# Designing a minibinder for a Sphingomonadaceae DUF6265 domain-containing protein

Target sequence: MLLLFAAIASSSPGQVRDLSWLAGHWSECSSRGVTSETWTDARGGVMLGVSKAIRAGRTDWESMRIDTDAEGVALFASPKGQPSKRFRATSIAAGYAVFENTGHDFPQRVIYTRREDRLVGRIEGTINGEPRSIEWHYRAVALNDVCPVATP

Starting binder: DDDDDAADNEIIEVEVNGKIVRRKRLSYRFVLKVLKKVGVEPDKYHLLVILQAMSKYNSGKISLEEAIELLAGEIDDPEEAEEFREYMREAMK

Co-folded model of the target and the binder:
Amino acid sequence: MLLLFAAIASSSPGQVRDLSWLAGHWSECSSRGVTSETWTDARGGVMLGVSKAIRAGRTDWESMRIDTDAEGVALFASPKGQPSKRFRATSIAAGYAVFENTGHDFPQRVIYTRREDRLVGRIEGTINGEPRSIEWHYRAVALNDVCPVATP
Amino acid sequence: DDDDDAADNEIIEVEVNGKIVRRKRLSYRFVLKVLKKVGVEPDKYHLLVILQAMSKYNSGKISLEEAIELLAGEIDDPEEAEEFREYMREAMK
Repeated sequence: MLLLFAAIASSSPGQVRDLSWLAGHWSECSSRGVTSETWTDARGGVMLGVSKAIRAGRTDWESMRIDTDAEGVALFASPKGQPSKRFRATSIAAGYAVFENTGHDFPQRVIYTRREDRLVGRIEGTINGEPRSIEWHYRAVALNDVCPVATP
Repeated sequence: DDDDDAADNEIIEVEVNGKIVRRKRLSYRFVLKVLKKVGVEPDKYHLLVILQAMSKYNSGKISLEEAIELLAGEIDDPEEAEEFREYMREAMK
């Protein structure tokens, strides 16, 4: 009995507007500082994002967009203005999205999970054969919200 | 918690300014070990900078000194940061 090979179409599911739940301003406060992530809405078929982490006088930032190209919906991430890396959307559902670049060293997956006013941003991948993951646990905030930082 | 000698001494070939050079590979586990040794409790931002330094240094995009400075820049206490630099320079030469 011969099995027929079905062609596996590599396509990104959904549309940018299906990620409207990601829009807003998000902050995670910690004893060392704050990380924020901000997304515009999906009008015009593109969401623009930025993240910024401030701790110990150090600032790191990244610009991002969620957009559609010839291969479908993807997250484009540009740390500190460097050329963007493309992560194809592989799952989009209400409050859940996965973006993948299996050819990238780390991360290979970017995952957003939203429940009410909480958003979890997760990056994951394999480094030297070992799985690694990092999560931010954000709350919904006003633009430019300031975390109280305990004095040492 | 063990004598982990993972491939911290692995020599790799990388392209730097169009030339192939040999350098000791920067290991995730090794950098974590040095952070703990100098009294730093690693958090996600330490882990992120380790990944960044590994990617850039092991691919030849930055020098060893640049990688050490990137890593030490995440250490809040200046005395611990200087101890980290000294340990890393000796270990990676």

All structures and binding effects described here are computed estimates that no experiment has tested.

## Binder helix 3 along the target's strands and loops

The first mutant changes Y to Q at position 45 and S to N at position 59, both in binder helix 3. Y45 hydrogen-bonds to target T35 and rests on target R55, while S59 has no lasting contact. The predicted effect is positive, and this mutant becomes the incumbent. Q45 lies against target R55 and D60, N59 grazes target D105, and binder D43 moves its salt bridge from target R32 to R55. A slimmer side chain at 45 may suit this charged patch, though neither mutation is tested alone.

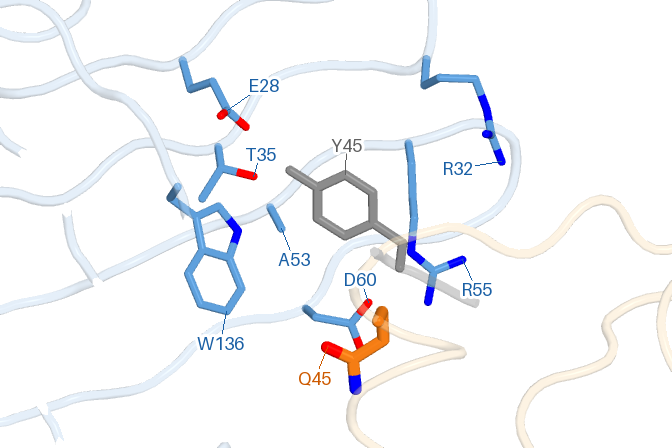
Y to Q at binder position 45 near target R55 and D60, with the old side chain gray, the new one orange and target residues blue. The close-ups each come from a single predicted structure, whose polar contacts are dashed; only those that persist from model to model count as bonds in the text.

Next come S to D at position 55 and K to L at position 56. Binder S55 hydrogen-bonds to the backbone of target D105 and touches I127, and K56 forms a salt bridge with D105. The mutant is inferior by the score. Both positions lose steady contact and the pose shifts. Adding a negative charge while removing a positive one probably makes the helix a poor partner for that aspartate.

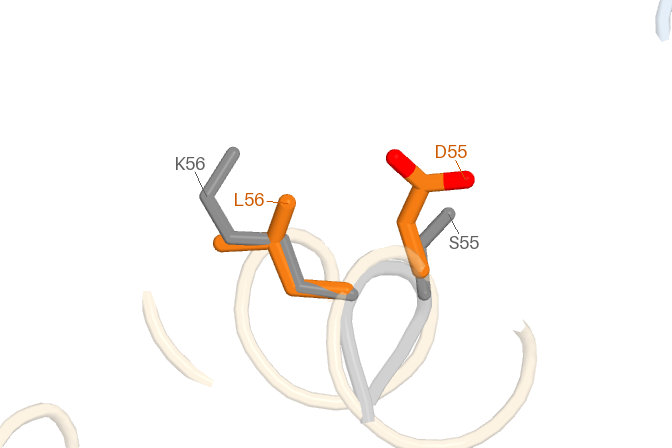
S to D at position 55 and K to L at position 56, with the old binder laid onto the new pose.

Another mutant pairs L to Y at position 48, which rests on target F106, with S to H at position 55, beside target D105 and I127. The predicted effect is strongly negative. Y48 meets target I123 instead of F106, and H55 keeps the backbone hydrogen bond but leaves I127. Binder Q52 also stops packing against F106, and binder N58 loses its bond to target N128. The larger rings may keep the helix from settling closely.

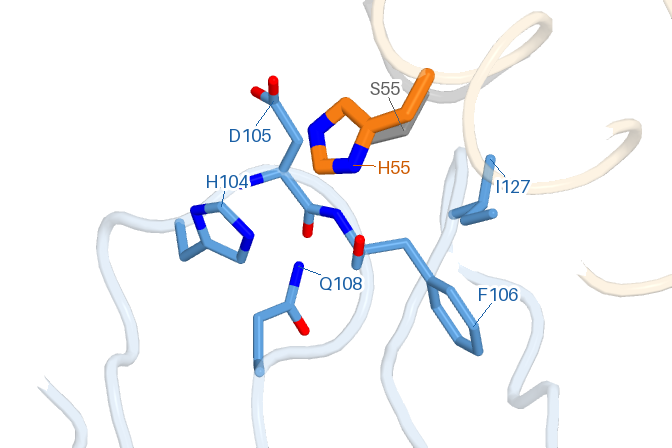
S to H at binder position 55, with target D105, F106 and I127.

H to V at position 46 is combined with Q to H at position 52. Binder H46 only brushes target R55, whereas Q52 lies on target F106 and hydrogen-bonds to its backbone. This mutant is far inferior by the score. V46 makes no stable contact, H52 touches F106 without the bond, and binder L48 leaves F106. Binder N59 gains a bond to target D105, but poorer packing around F106 may outweigh it.

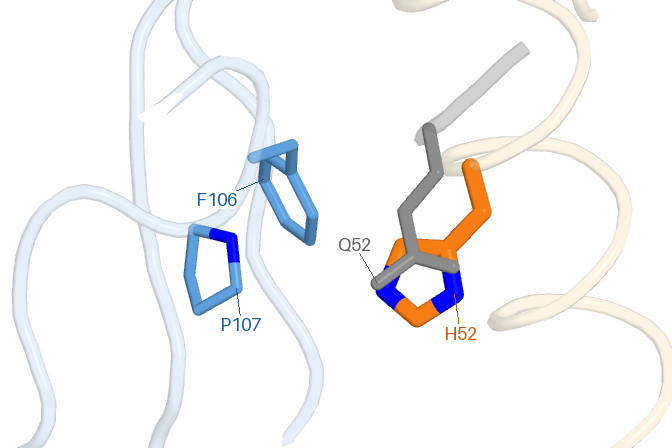
Q to H at binder position 52, beside target F106 and P107.

The following mutant has K to M at position 44 and Q to N at position 52, the partner of target F106. Binder K44 forms a salt bridge with target E28, lies across I134 and W136, and hydrogen-bonds to the E135 backbone. The predicted effect is sharply negative, and no reliable binding pose emerges. Methionine lacks lysine's charge and asparagine has less reach than glutamine, so two attachment points may fail together.

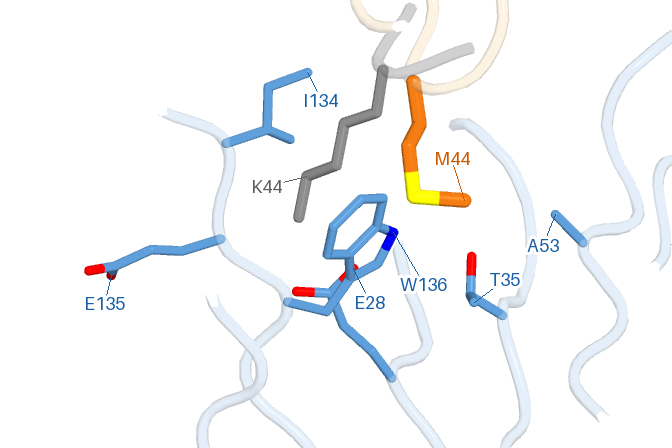
K to M at binder position 44, laid onto the earlier pose near target E28, I134 and W136.

H to Q at position 46, at the fringe of target R55, comes with K to R at position 56, the salt-bridge partner of target D105. The mutant is superior by the score and becomes the incumbent. Q46 remains peripheral, and R56 rests on D105 without a salt bridge. Binder N59 now hydrogen-bonds to D105, and binder E74 no longer sits close to the like charge of target D60. These indirect changes may explain the gain, which cannot be assigned to either mutation.

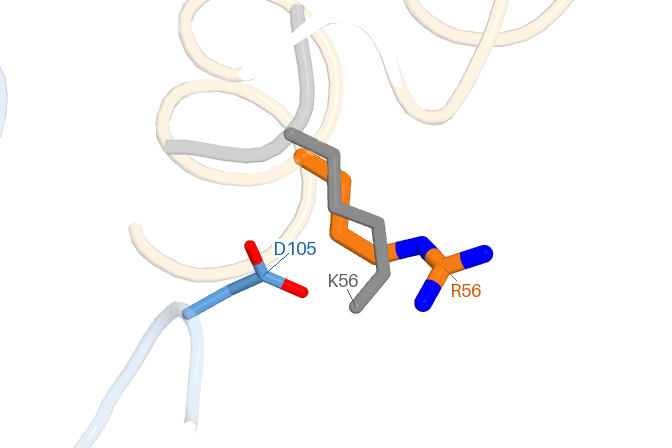
K to R at binder position 56, next to target D105.

## Around target R55, I127 and E130

R to M at position 25 is tested with Q to M at position 45. Binder R25, in a loop, forms a salt bridge with target E130, and Q45 sits against target A53, R55 and D60. The predicted effect is neutral, so the incumbent stays. M25 touches target N128 instead, M45 keeps the same neighbors, and binder L48 picks up target I123. The salt bridge appears dispensable, and shape may matter more than polarity at 45.

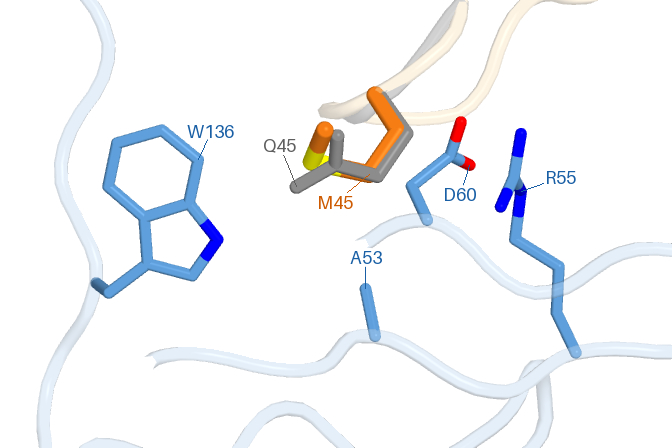
Q to M at binder position 45, among target A53, R55 and D60.

Further along helix 3, the mutations are M to Q at position 54 and N to H at position 58. Binder M54 lies on target I127, and N58 skims target I127 and N128. The mutant ties by the score and is not kept. Q54 preserves the I127 contact and H58 rests on N128, suggesting a tolerant edge. Binder Q52 loses its hydrogen bond to target F106, so that bond alone may not be decisive.

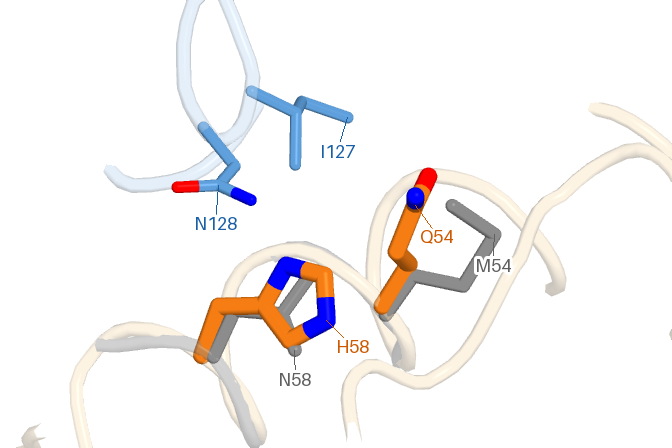
M to Q at position 54 and N to H at position 58, by target I127 and N128.

A to G at position 6, in helix 1 and without steady target contact, accompanies R to K at position 25, which pairs with target E130. The predicted effect is negligible, and the incumbent stands. G6 stays clear, K25 touches target N128, and binder M54 leaves target I127. Again the E130 salt bridge goes at no evident cost.

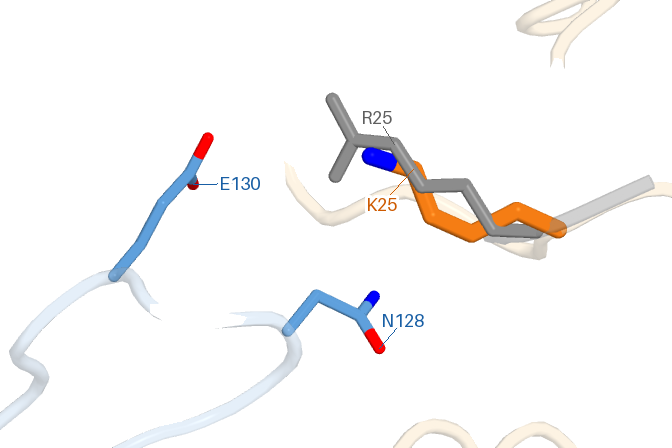
R to K at binder position 25, near target N128 and E130.

A to G at position 6 returns, now with R to K at position 22 in binder strand 2. Neither original residue has a lasting target contact. By the score, the mutant is level with the incumbent, which remains. The replacements make no steady contacts either, which likely explains the result.

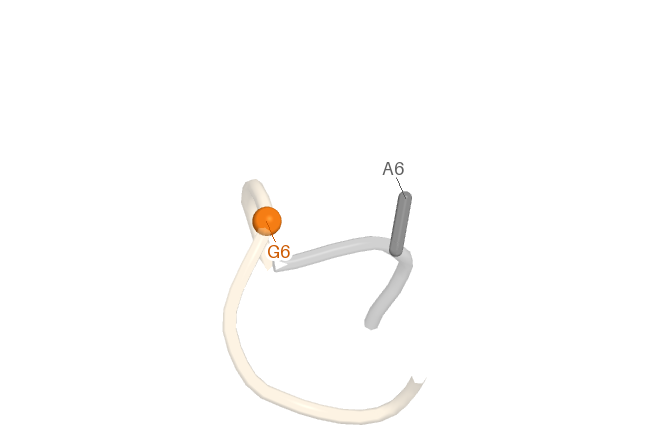
A to G at binder position 6, with no target residue close enough to draw.

## The target's arginines and neighboring surfaces

The next mutant carries D to S at position 43, in the loop before helix 3, and E to F at position 74, in helix 4. Both acids form salt bridges with target R55, and E74 also pairs with target R58. The predicted effect is negative. S43 and F74 make only glancing contacts, binder Q45 leaves R55, and binder N59 loses its bond to target D105. A new bridge from binder E41 to target R32 apparently cannot replace the lost charge pairing.

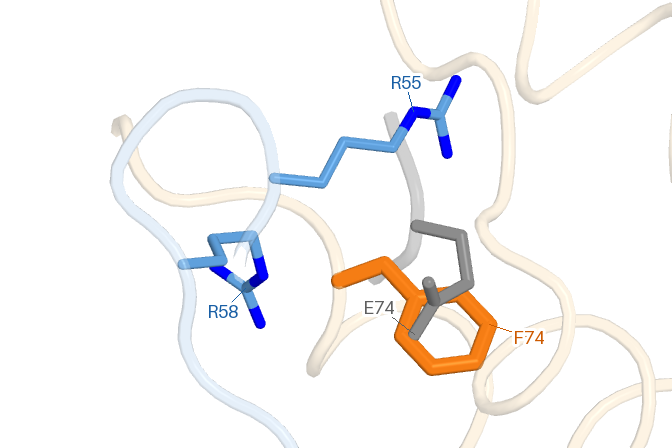
E to F at binder position 74, beside target R55 and R58.

Q to Y at position 45 restores the starting residue, alongside R to V at position 56. Binder Q45 contacts target A53, R55 and D60, and R56 contacts target D105. The result is much inferior by the score. Y45 hydrogen-bonds to target S30 and lies on R32 and R55, while V56 touches target Q82. Binder Q52 and S55 lose their bonds to the target backbone. A bulky ring at one end and a short side chain at the other may unseat the helix.

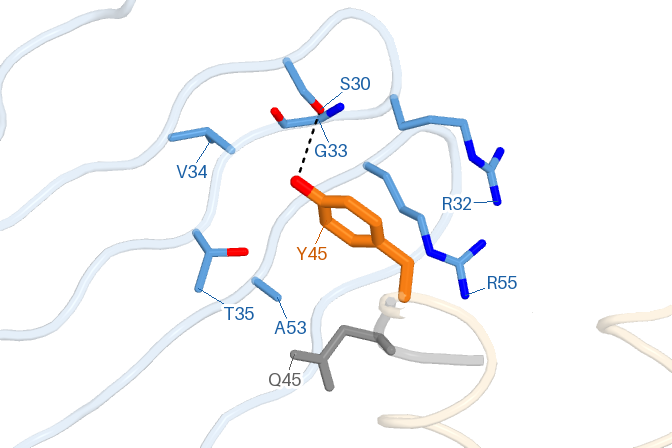
Q to Y at binder position 45, with target S30, R32 and R55.

L to D at position 51 is paired with G to E at position 73. Binder L51 nestles among target F106, I127, R132 and I134, and the G73 backbone hydrogen-bonds to target R58. The predicted effect is about neutral, leaving the incumbent in place. D51 gives up I134 but forms a salt bridge with R132, which may offset the cost of a charge among hydrophobic residues. E73 retains the backbone bond.

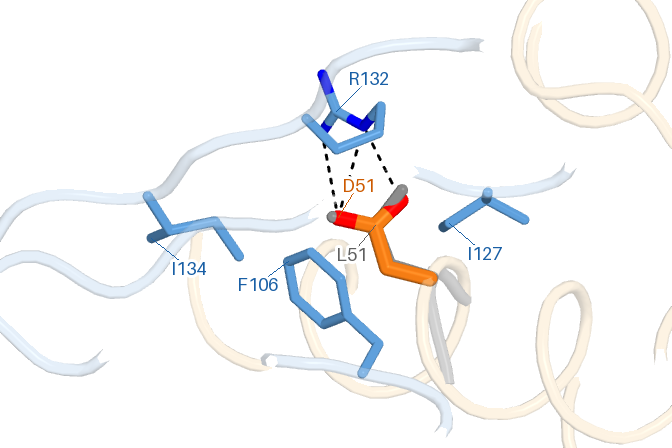
L to D at binder position 51, among target F106, I127, R132 and I134.

## Near target E28 and W136

K to H at position 44 comes with N to Q at position 59. Binder K44 links target E28 to the I134–W136 stretch, and N59 hydrogen-bonds to target D105. The mutant is inferior by the score. H44 keeps the packing and the bond to the target E135 backbone but loses the E28 salt bridge, probably because histidine is shorter and mostly uncharged. Q59 only grazes D105 and binder M54 leaves target I127, so the loss may be shared.

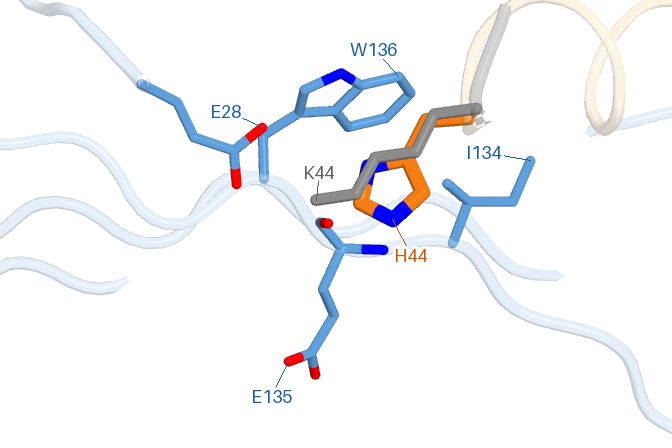
K to H at binder position 44, with target E28, I134, E135 and W136.

D to S at position 43 is also combined with K to F at position 44. These binder residues form salt bridges with target R55 and E28, respectively. The predicted effect is severely negative, with no dependable pose. S43 allowed a pose earlier, which points toward F44 or the combined loss of neighboring salt bridges.

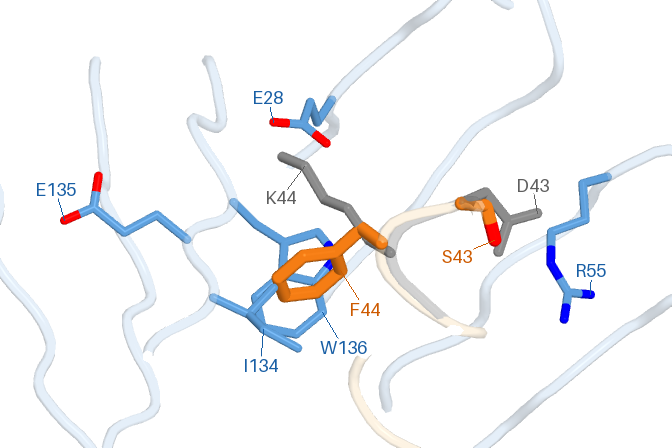
D to S at position 43 and K to F at position 44, laid onto the earlier pose near target E28 and R55.

## The design and the target's preferences

The best design carries Y to Q at position 45, H to Q at position 46, K to R at position 56 and S to N at position 59. It is superior to the start by the score, with a confidently predicted interface.

Final binder: DDDDDAADNEIIEVEVNGKIVRRKRLSYRFVLKVLKKVGVEPDKQQLLVILQAMSRYNNGKISLEEAIELLAGEIDDPEEAEEFREYMREAMK

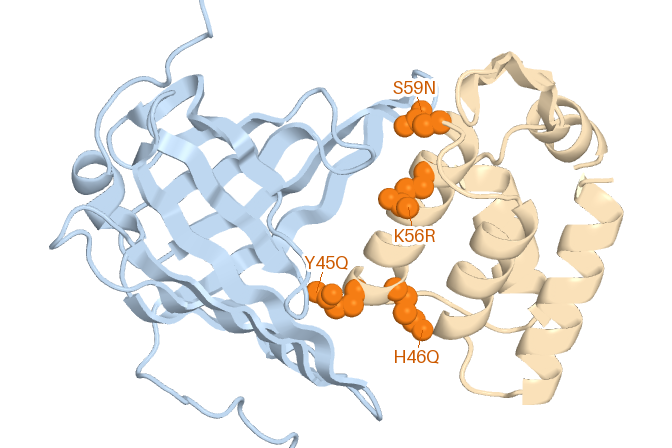
The final complex, with the target pale blue, the binder pale orange and side chains that differ from the start as orange spheres.

The predictions favor a helix spanning the target from E28 and W136 to the D105 loop, although paired mutations make individual contributions uncertain. At binder position 44 they favor lysine, whose chain covers target I134 and W136 while its charge meets E28. They also favor acids at binder positions 43 and 74 facing the target's arginines, and a flexible Q or M at 45.

Binder L48 and Q52 suit target F106. Around target D105, the preferred set is a small S55, a long basic residue at 56 and a hydrogen-bonding N59. Binder position 51 accepts leucine or an aspartate that pairs with target R132, and positions 6, 22, 25, 54, 58 and 73 tolerate the substitutions tried.

The predictions argue against removing the charges at binder positions 43, 44 and 74, placing rings at 45, 48, 52 or 55, and facing target D105 with an acid at 55 or a short hydrophobic side chain at 56.